# A nanobody interface with a Desulfobulbaceae BRCT domain-containing protein

Target sequence: MSLTEYFANSENREMIASLLDLGLTIETVVQGNSENNPLEGAIFLFTGSLSQMSRNEAKQLVKDLGGRVVSGLSKKVTHLVAGEKAGSKLKKAAELGVTVVDESAFLRIVGRT

Starting nanobody (VHH) sequence: QVQLVESGGGLVQTGDSLRLSCAASGRTFILVAMGWFRQAPGKERELVAAIKTFSGRTYYADFAKGRFTISRDNAKNMLYLRMSSLKPEDTAVYYCAAGSYVPNIYRPEDYDYWGQGTQVTVSS

Predicted starting complex, target first:
Amino acid sequence: MSLTEYFANSENREMIASLLDLGLTIETVVQGNSENNPLEGAIFLFTGSLSQMSRNEAKQLVKDLGGRVVSGLSKKVTHLVAGEKAGSKLKKAAELGVTVVDESAFLRIVGRT
Amino acid sequence: QVQLVESGGGLVQTGDSLRLSCAASGRTFILVAMGWFRQAPGKERELVAAIKTFSGRTYYADFAKGRFTISRDNAKNMLYLRMSSLKPEDTAVYYCAAGSYVPNIYRPEDYDYWGQGTQVTVSS
Repeated sequence: MSLTEYFANSENREMIASLLDLGLTIETVVQGNSENNPLEGAIFLFTGSLSQMSRNEAKQLVKDLGGRVVSGLSKKVTHLVAGEKAGSKLKKAAELGVTVVDESAFLRIVGRT
Repeated sequence: QVQLVESGGGLVQTGDSLRLSCAASGRTFILVAMGWFRQAPGKERELVAAIKTFSGRTYYADFAKGRFTISRDNAKNMLYLRMSSLKPEDTAVYYCAAGSYVPNIYRPEDYDYWGQGTQVTVSS
């Protein structure tokens, strides 16, 4: 049976269409980009100002890479990004054992060295 | 700067088990992924297993599934590879690797930091 005969069968076409409607992208995921979320599991909090981009741009970049951005400090935060004029959150981060990174470390983590 | 030092390689027989260790030091908080790669003579470096540092999610090459286990001890900055049911085709230099930006977990080119490697030789 040729591939043409296989796809001429309406049951086969309906089954494939149903898988595509469910949002299955296994064929598109098999290529060398098998991992699209390099920051999966990371939780970022920003404090102070950044020199290379706005905080909104930085937050979106983290989200685009599969990370989460939060507004409040907690022990779940994996990275506190401390820009210029970082405030009282630095002291609280030390008390919670939260890792503090500067802008240069952040840029390396998001691939913008 | 991150430095990686492997240990635990050696000569073993078919069917044996072996555990590789990798000590990470330096600015390890920038690492988003760590993994084990291997390279046999005349072959390209290939992923054995990897782990995402923040989620703990693991990835294995097909040849490693069911025989090898990757794990990480965050408190000690240690990465491990437990290898069981070893075969002669597992003979290779095994490398610890880590990266601060790893869009493709399977690609050696995406990892920034590498150990010097540890030889594993499995005799028949």

The target was a BRCA1 C Terminus (BRCT) domain-containing protein from Desulfobulbaceae, possibly represented here by a single domain. All structures and effects on binding were computed, and none was measured. Residues are numbered sequentially along each chain, without an antibody numbering scheme.

## The site

The site combined an acidic loop carrying target Glu35 and Glu40, strands carrying His79 and Val101's neighborhood, and a helical surface that included Leu65, Arg108, Ile109 and Val110. In the starting binder's CDR1, Phe29 rested on target Thr99 and Val101, and Ile30 on target Ile109. In CDR2, Lys52 formed salt bridges with target Glu35 and Glu40, while Phe54 lay against target Gly41, Ala42, Thr78 and His79. In CDR3, Tyr101 covered target Leu65, Val110 and Gly111, and Ser100 and Tyr113 hydrogen-bonded to target Arg108.

## The acidic loop and the surface around target Val101 and Arg108

Variant 1 combined the binder mutations Phe29 to Glu and Lys52 to Arg, and it outperformed the starting design in silico. Glu29 kept the contacts with target Thr99 and Val101, so these did not require a ring. Arg52 gave up the lysine's salt bridges and its hydrogen bond to the target Asn37 backbone, instead lying against target Pro38 and bonding to that backbone. Binder Ile30 also reached target Ala105, while binder Ser100 lost its hydrogen bond to target Arg108. Neither mutation could be credited alone, and both were carried forward as the running best.

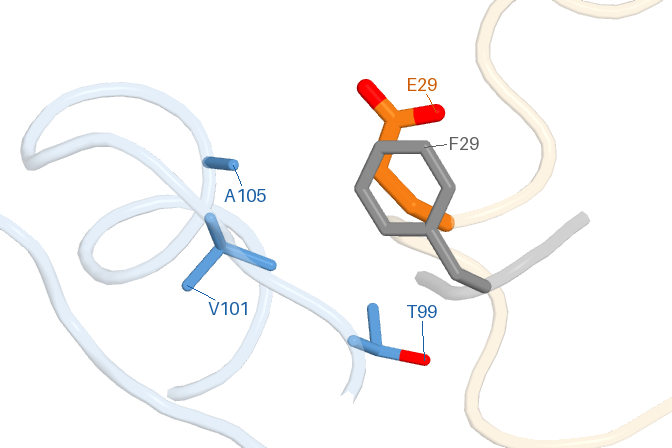
Binder Phe29 to Glu beside target Thr99, Val101 and Ala105, with the old side chain in gray, the new one in orange and target residues in blue. Throughout, dashed lines are the polar contacts of just the one model drawn; the discussion ignores those that don't recur across predictions.

Variant 2, Arg27 to Asp with Ser100 to Trp, underperformed the running best in silico by a wide margin. Asp27 removed a positive charge near target Arg108 but found no stable contact, and Trp100 lay against Arg108 as serine had. New contacts appeared, including a salt bridge from binder Arg52 to target Glu35, but binder Tyr101 left target Leu65 and binder Tyr113 lost its hydrogen bond to target Arg108. The bulky indole may have displaced CDR3.

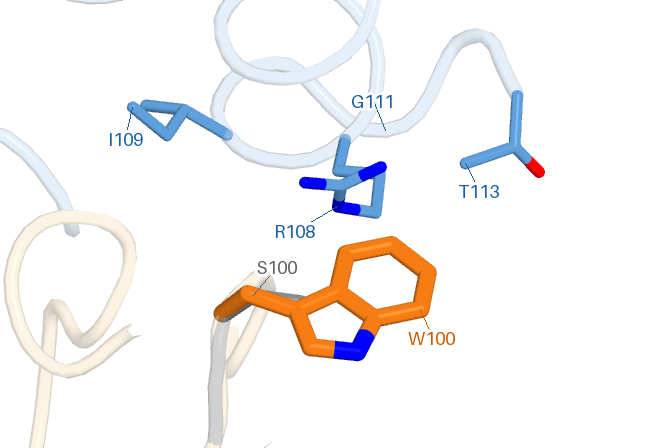
Binder Ser100 to Trp near target Arg108, Ile109 and Gly111, with the old binder laid onto the new pose.

The single mutation Ile30 to His, variant 3, also underperformed severely in silico. Isoleucine had nestled against target Ala105 and Arg108, whereas the histidine variant could not be placed reliably on the target. A polar ring was probably a poor match for the alanine methyl group and the aliphatic stem of the arginine.

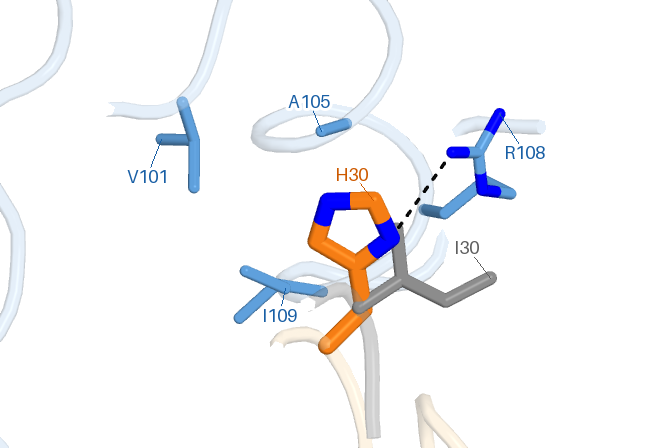
Binder Ile30 to His among target Val101, Ala105, Arg108 and Ile109.

With Glu29 to Leu and Arg52 to Glu, variant 4 greatly underperformed the running best in silico. The old residues had touched target Thr99 and Val101, and target Pro38, respectively, but no dependable arrangement emerged for the new ones. Repulsion between binder Glu52 and the acidic loop was a plausible cause, although the leucine could also have contributed.

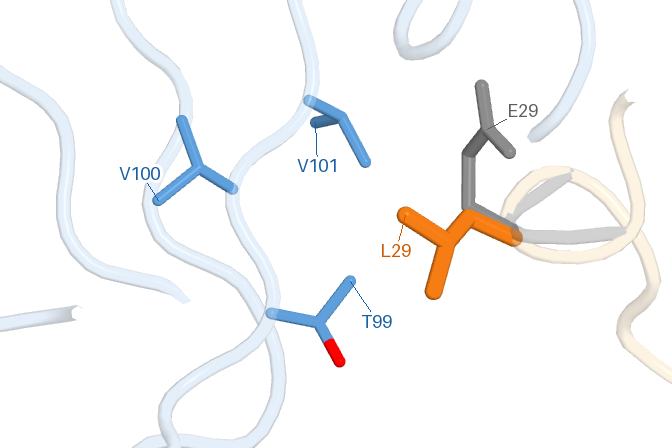
Binder Glu29 to Leu near target Thr99, Val100 and Val101, with the variant laid onto the earlier design's pose.

## The patch at target Gly41, Ala42 and His79, and its neighbors

Variant 5 paired Phe54 to Asp with Ser100 to Ala and underperformed heavily in silico. Binder Phe54 had covered target Gly41, Ala42 and His79, and binder Ser100 had leaned on target Arg108. After the mutations, the binder's position was uncertain. Burying a carboxylate where a hydrophobic ring had been would be expected to cost more than removing a hydroxyl, but this pair did not separate the effects.

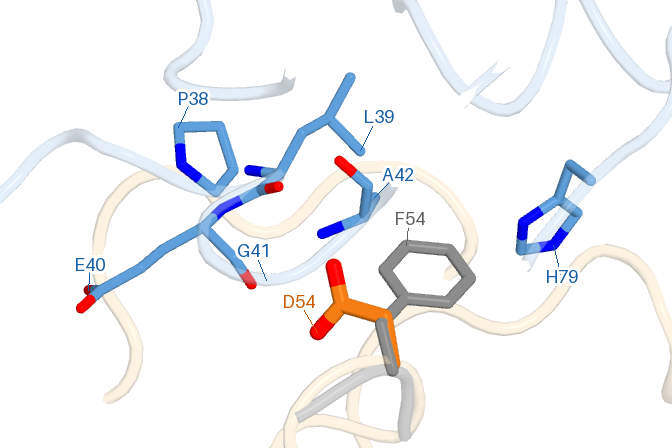
Binder Phe54 to Asp near target Glu40, Gly41, Ala42 and His79, with the variant laid onto the earlier design's pose.

Phe54 to Leu and Ser55 to Tyr together, in variant 6, likewise underperformed by a large margin in silico. The ring's contacts and the serine's light touch on target Glu40 and Gly41 gave way to a poorly defined complex. Leucine may have lacked the flat face suited to this patch, or tyrosine may have crowded the target loop.

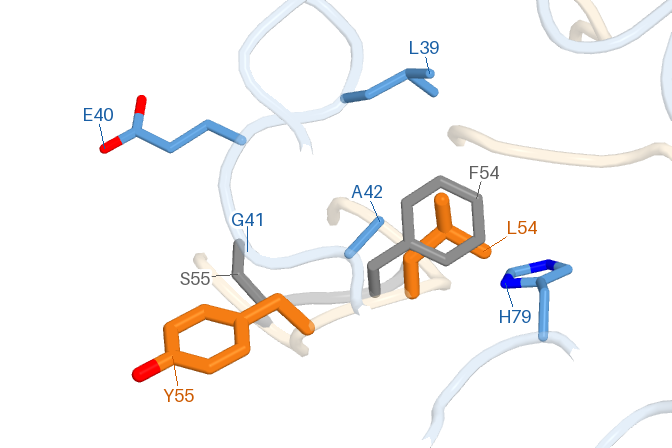
Binder Phe54 to Leu and Ser55 to Tyr beside target Leu39, Glu40, Gly41, Ala42 and His79.

Variant 7 carried Ile30 to Thr and Phe54 to Gly, and it underperformed the running best in silico. Thr30 retained target Ala105 but not Arg108. Gly54 only grazed target Gly41, Thr78 and His79, while binder Ser55 settled against Gly41. Both mutations removed nonpolar surface, which probably explained the decline. The complex nevertheless stayed defined, suggesting that an empty space here was less disruptive than an ill-suited side chain.

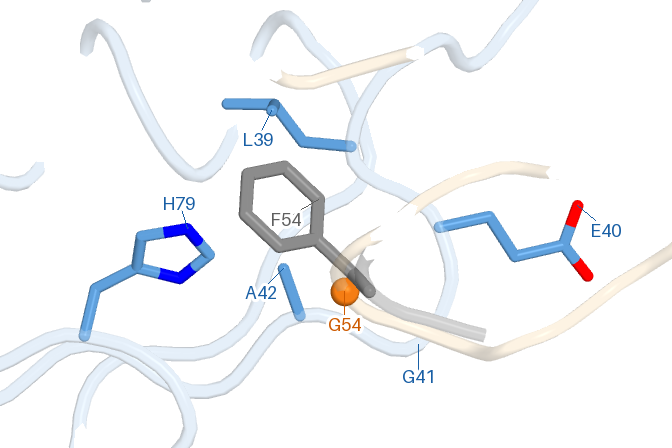
Binder Phe54 to Gly beside target Leu39, Glu40, Gly41, Ala42 and His79.

Arg52 to Thr with Tyr101 to Pro gave variant 8, which underperformed in silico. The short threonine no longer reached target Pro38, and proline kept only target Gly111, leaving Leu65 and Val110. New hydrogen bonds, from binder Arg27 to target Ser104 and from binder Ser100 to the target Arg108 backbone, apparently did not make up for the lost reach.

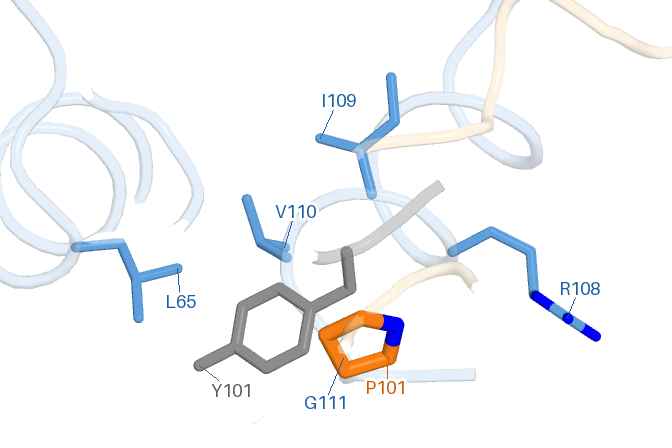
Binder Tyr101 to Pro near target Leu65, Val110 and Gly111.

In variant 9, Phe54 to Asp alone underperformed drastically in silico. The packing against target Gly41, Ala42 and His79 was again replaced by an unreliable placement of the binder, so this mutation was enough to produce a loss like that of variant 5. Aspartate is costly to strip of water, and it may also have been repelled by target Glu40. Variant 1 remained the running best.

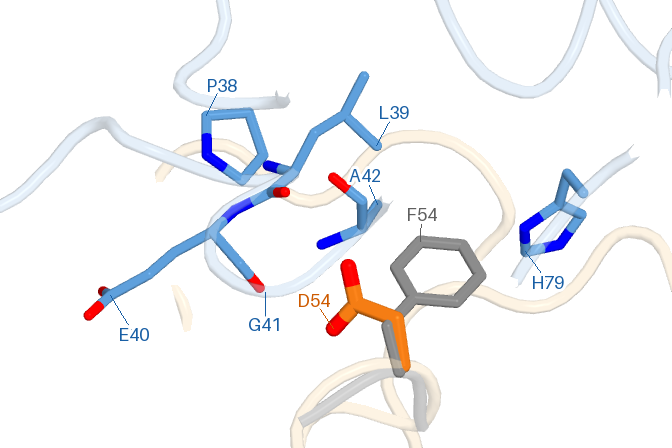
Binder Phe54 to Asp, laid onto the earlier design's pose, with target Pro38 through Ala42 and His79.

## CDR3 and the rim of the interface

Variant 10 introduced Ile105 to Pro and Asp112 to Ala, and it outperformed the running best in silico. Neither binder position made a lasting target contact before or after, so direct contacts did not explain the gain. Elsewhere, binder Arg57 gained packing and a salt bridge with target Glu35. Proline may have stiffened CDR3, or losing a negative charge may have suited the acidic site. Both mutations were carried forward.

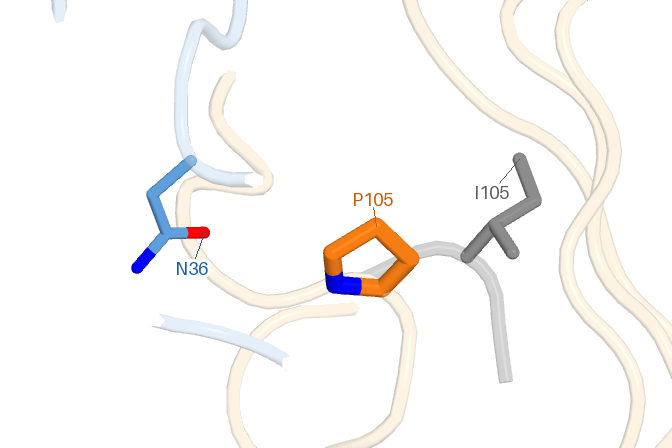
Binder Ile105 to Pro with target Asn36.

Ser100 to Ala, variant 11, performed about as well as the new running best in silico and was not retained. Alanine rested on target Arg108 just as serine had, although binder Arg57 lost its packing against target Glu35. The serine hydroxyl therefore seemed dispensable.

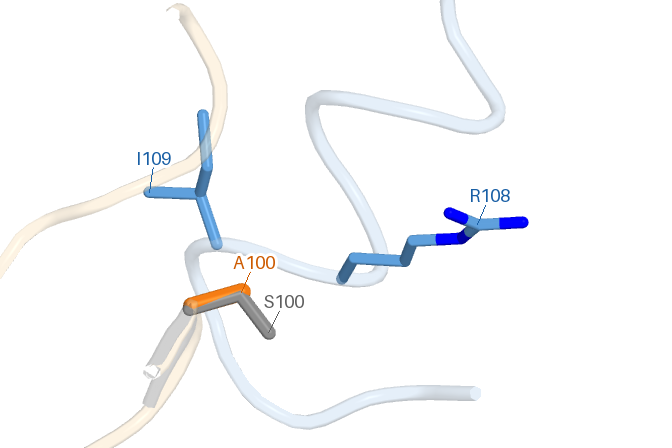
Binder Ser100 to Ala beside target Arg108 and Ile109.

Variant 12, Tyr106 to Phe, was also roughly level in silico and left the running best unchanged. Tyrosine had touched target Gln31 and Gly32, whereas phenylalanine had no consistent partner. These peripheral contacts appeared to add little to predicted binding.

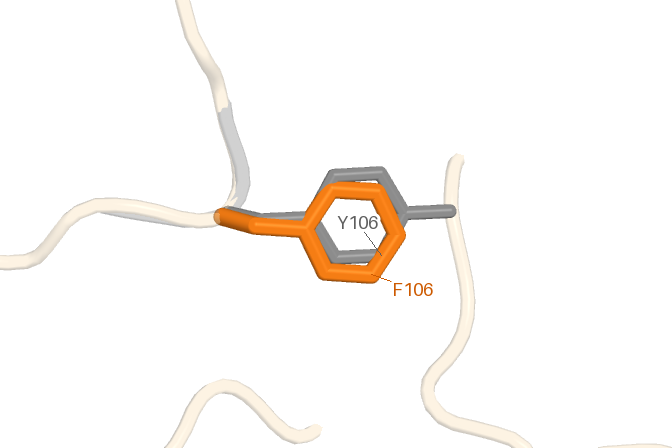
Binder Tyr106 to Phe, with the old binder laid onto the new pose and no target residue close enough to be drawn.

Combining Ser100 to Gly with Tyr113 to Arg, variant 13 underperformed in silico. Packing against target Arg108 dwindled to a faint contact of Gly100 with target Arg108 and Ile109, and Arg113 lost the tyrosine's marginal contact with Arg108. Binder Arg57 also disengaged from target Glu35. Glycine may have loosened the loop, and a new positive charge may have been unwelcome near the target arginine.

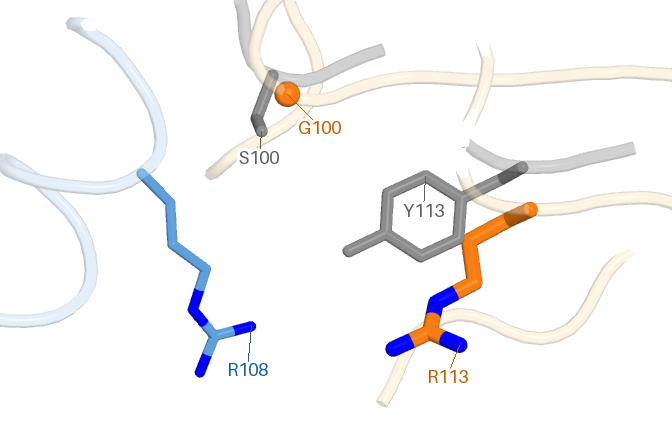
Binder Ser100 to Gly and Tyr113 to Arg with target Arg108.

Variant 14, Arg57 to Gly with Ser100 to Gly, underperformed the running best in silico as well. Removing the arginine eliminated its salt bridges with target Glu35 and Glu40, and Gly100 again only brushed target Arg108 and Ile109. Given the tolerance for alanine, binder position 100 may have needed at least a methyl group, but glycine was never tested alone and the lost charge pairing could equally have been responsible.

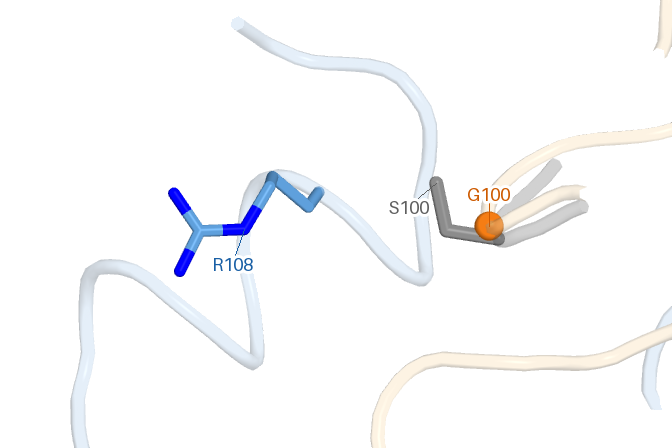
Binder Ser100 to Gly beside target Arg108.

## The surface facing CDR1

In variant 15, the reversion Glu29 to Phe together with Arg107 to Asn underperformed in silico. Phe29 touched target Thr99 and Val101, where glutamate in the running best touched only Val101, and binder position 107 had no stable contact in either form. However, binder Ile30 lost target Ala105, and binder Arg57 lost its packing and salt bridge with target Glu35. Those losses may have outweighed the local gain.

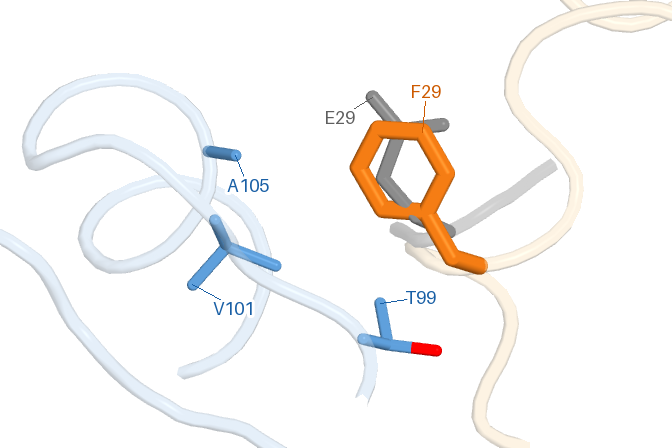
Binder Glu29 to Phe near target Thr99, Val101 and Ala105.

Variant 16, the single mutation Val32 to Met, outperformed the running best in silico by a wide margin. Methionine kept valine's contacts with target Leu39 and Ile109 and extended to His79. Binder Glu29 gained a backbone hydrogen bond to that histidine, and binder Tyr101 reached target Pro38, although binder Arg57 no longer lay against target Glu35. The longer, flexible side chain probably filled nonpolar space that valine had left open. The mutation was kept.

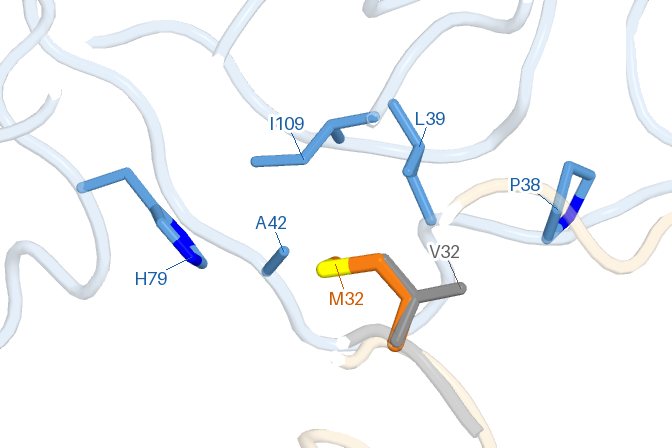
Binder Val32 to Met among target Pro38, Leu39, Ala42, His79 and Ile109.

## The whole interface

Variant 16 was the best design overall and far outperformed the start in silico, with a confidently predicted interface. It carried Phe29 to Glu, Val32 to Met, Lys52 to Arg, Ile105 to Pro and Asp112 to Ala.

Final sequence: QVQLVESGGGLVQTGDSLRLSCAASGRTEILMAMGWFRQAPGKERELVAAIRTFSGRTYYADFAKGRFTISRDNAKNMLYLRMSSLKPEDTAVYYCAAGSYVPNPYRPEDYAYWGQGTQVTVSS

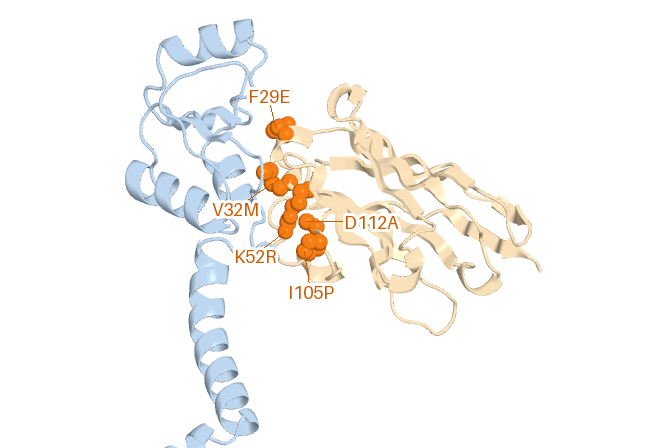
The final complex, with the target in pale blue, the binder in pale orange and side chains that differ from the start as orange spheres.

The predictions favored a hydrophobic center built from binder positions 30, 32, 54 and 101. This meant an aliphatic Ile30 on target Ala105, a long Met32 reaching target Leu39, His79 and Ile109, an aromatic Phe54 over target Gly41, Ala42, Thr78 and His79, and a large Tyr101 spanning target Pro38, Leu65, Val110 and Gly111. Single mutations supported the choices at positions 30, 32 and 54. Around this center, mostly on the evidence of paired mutations, the predictions favored binder Glu29 beside target Val101, Arg52 and Arg57 along the acidic loop, and a small serine or alanine at position 100 against target Arg108.

They most clearly disfavored aspartate at binder position 54 and histidine at 30. Less certainly, they argued against an acidic or short residue at 52, a smaller residue at 54, bulk at 55, glycine at 57, tryptophan or glycine at 100, proline at 101 and arginine at 113.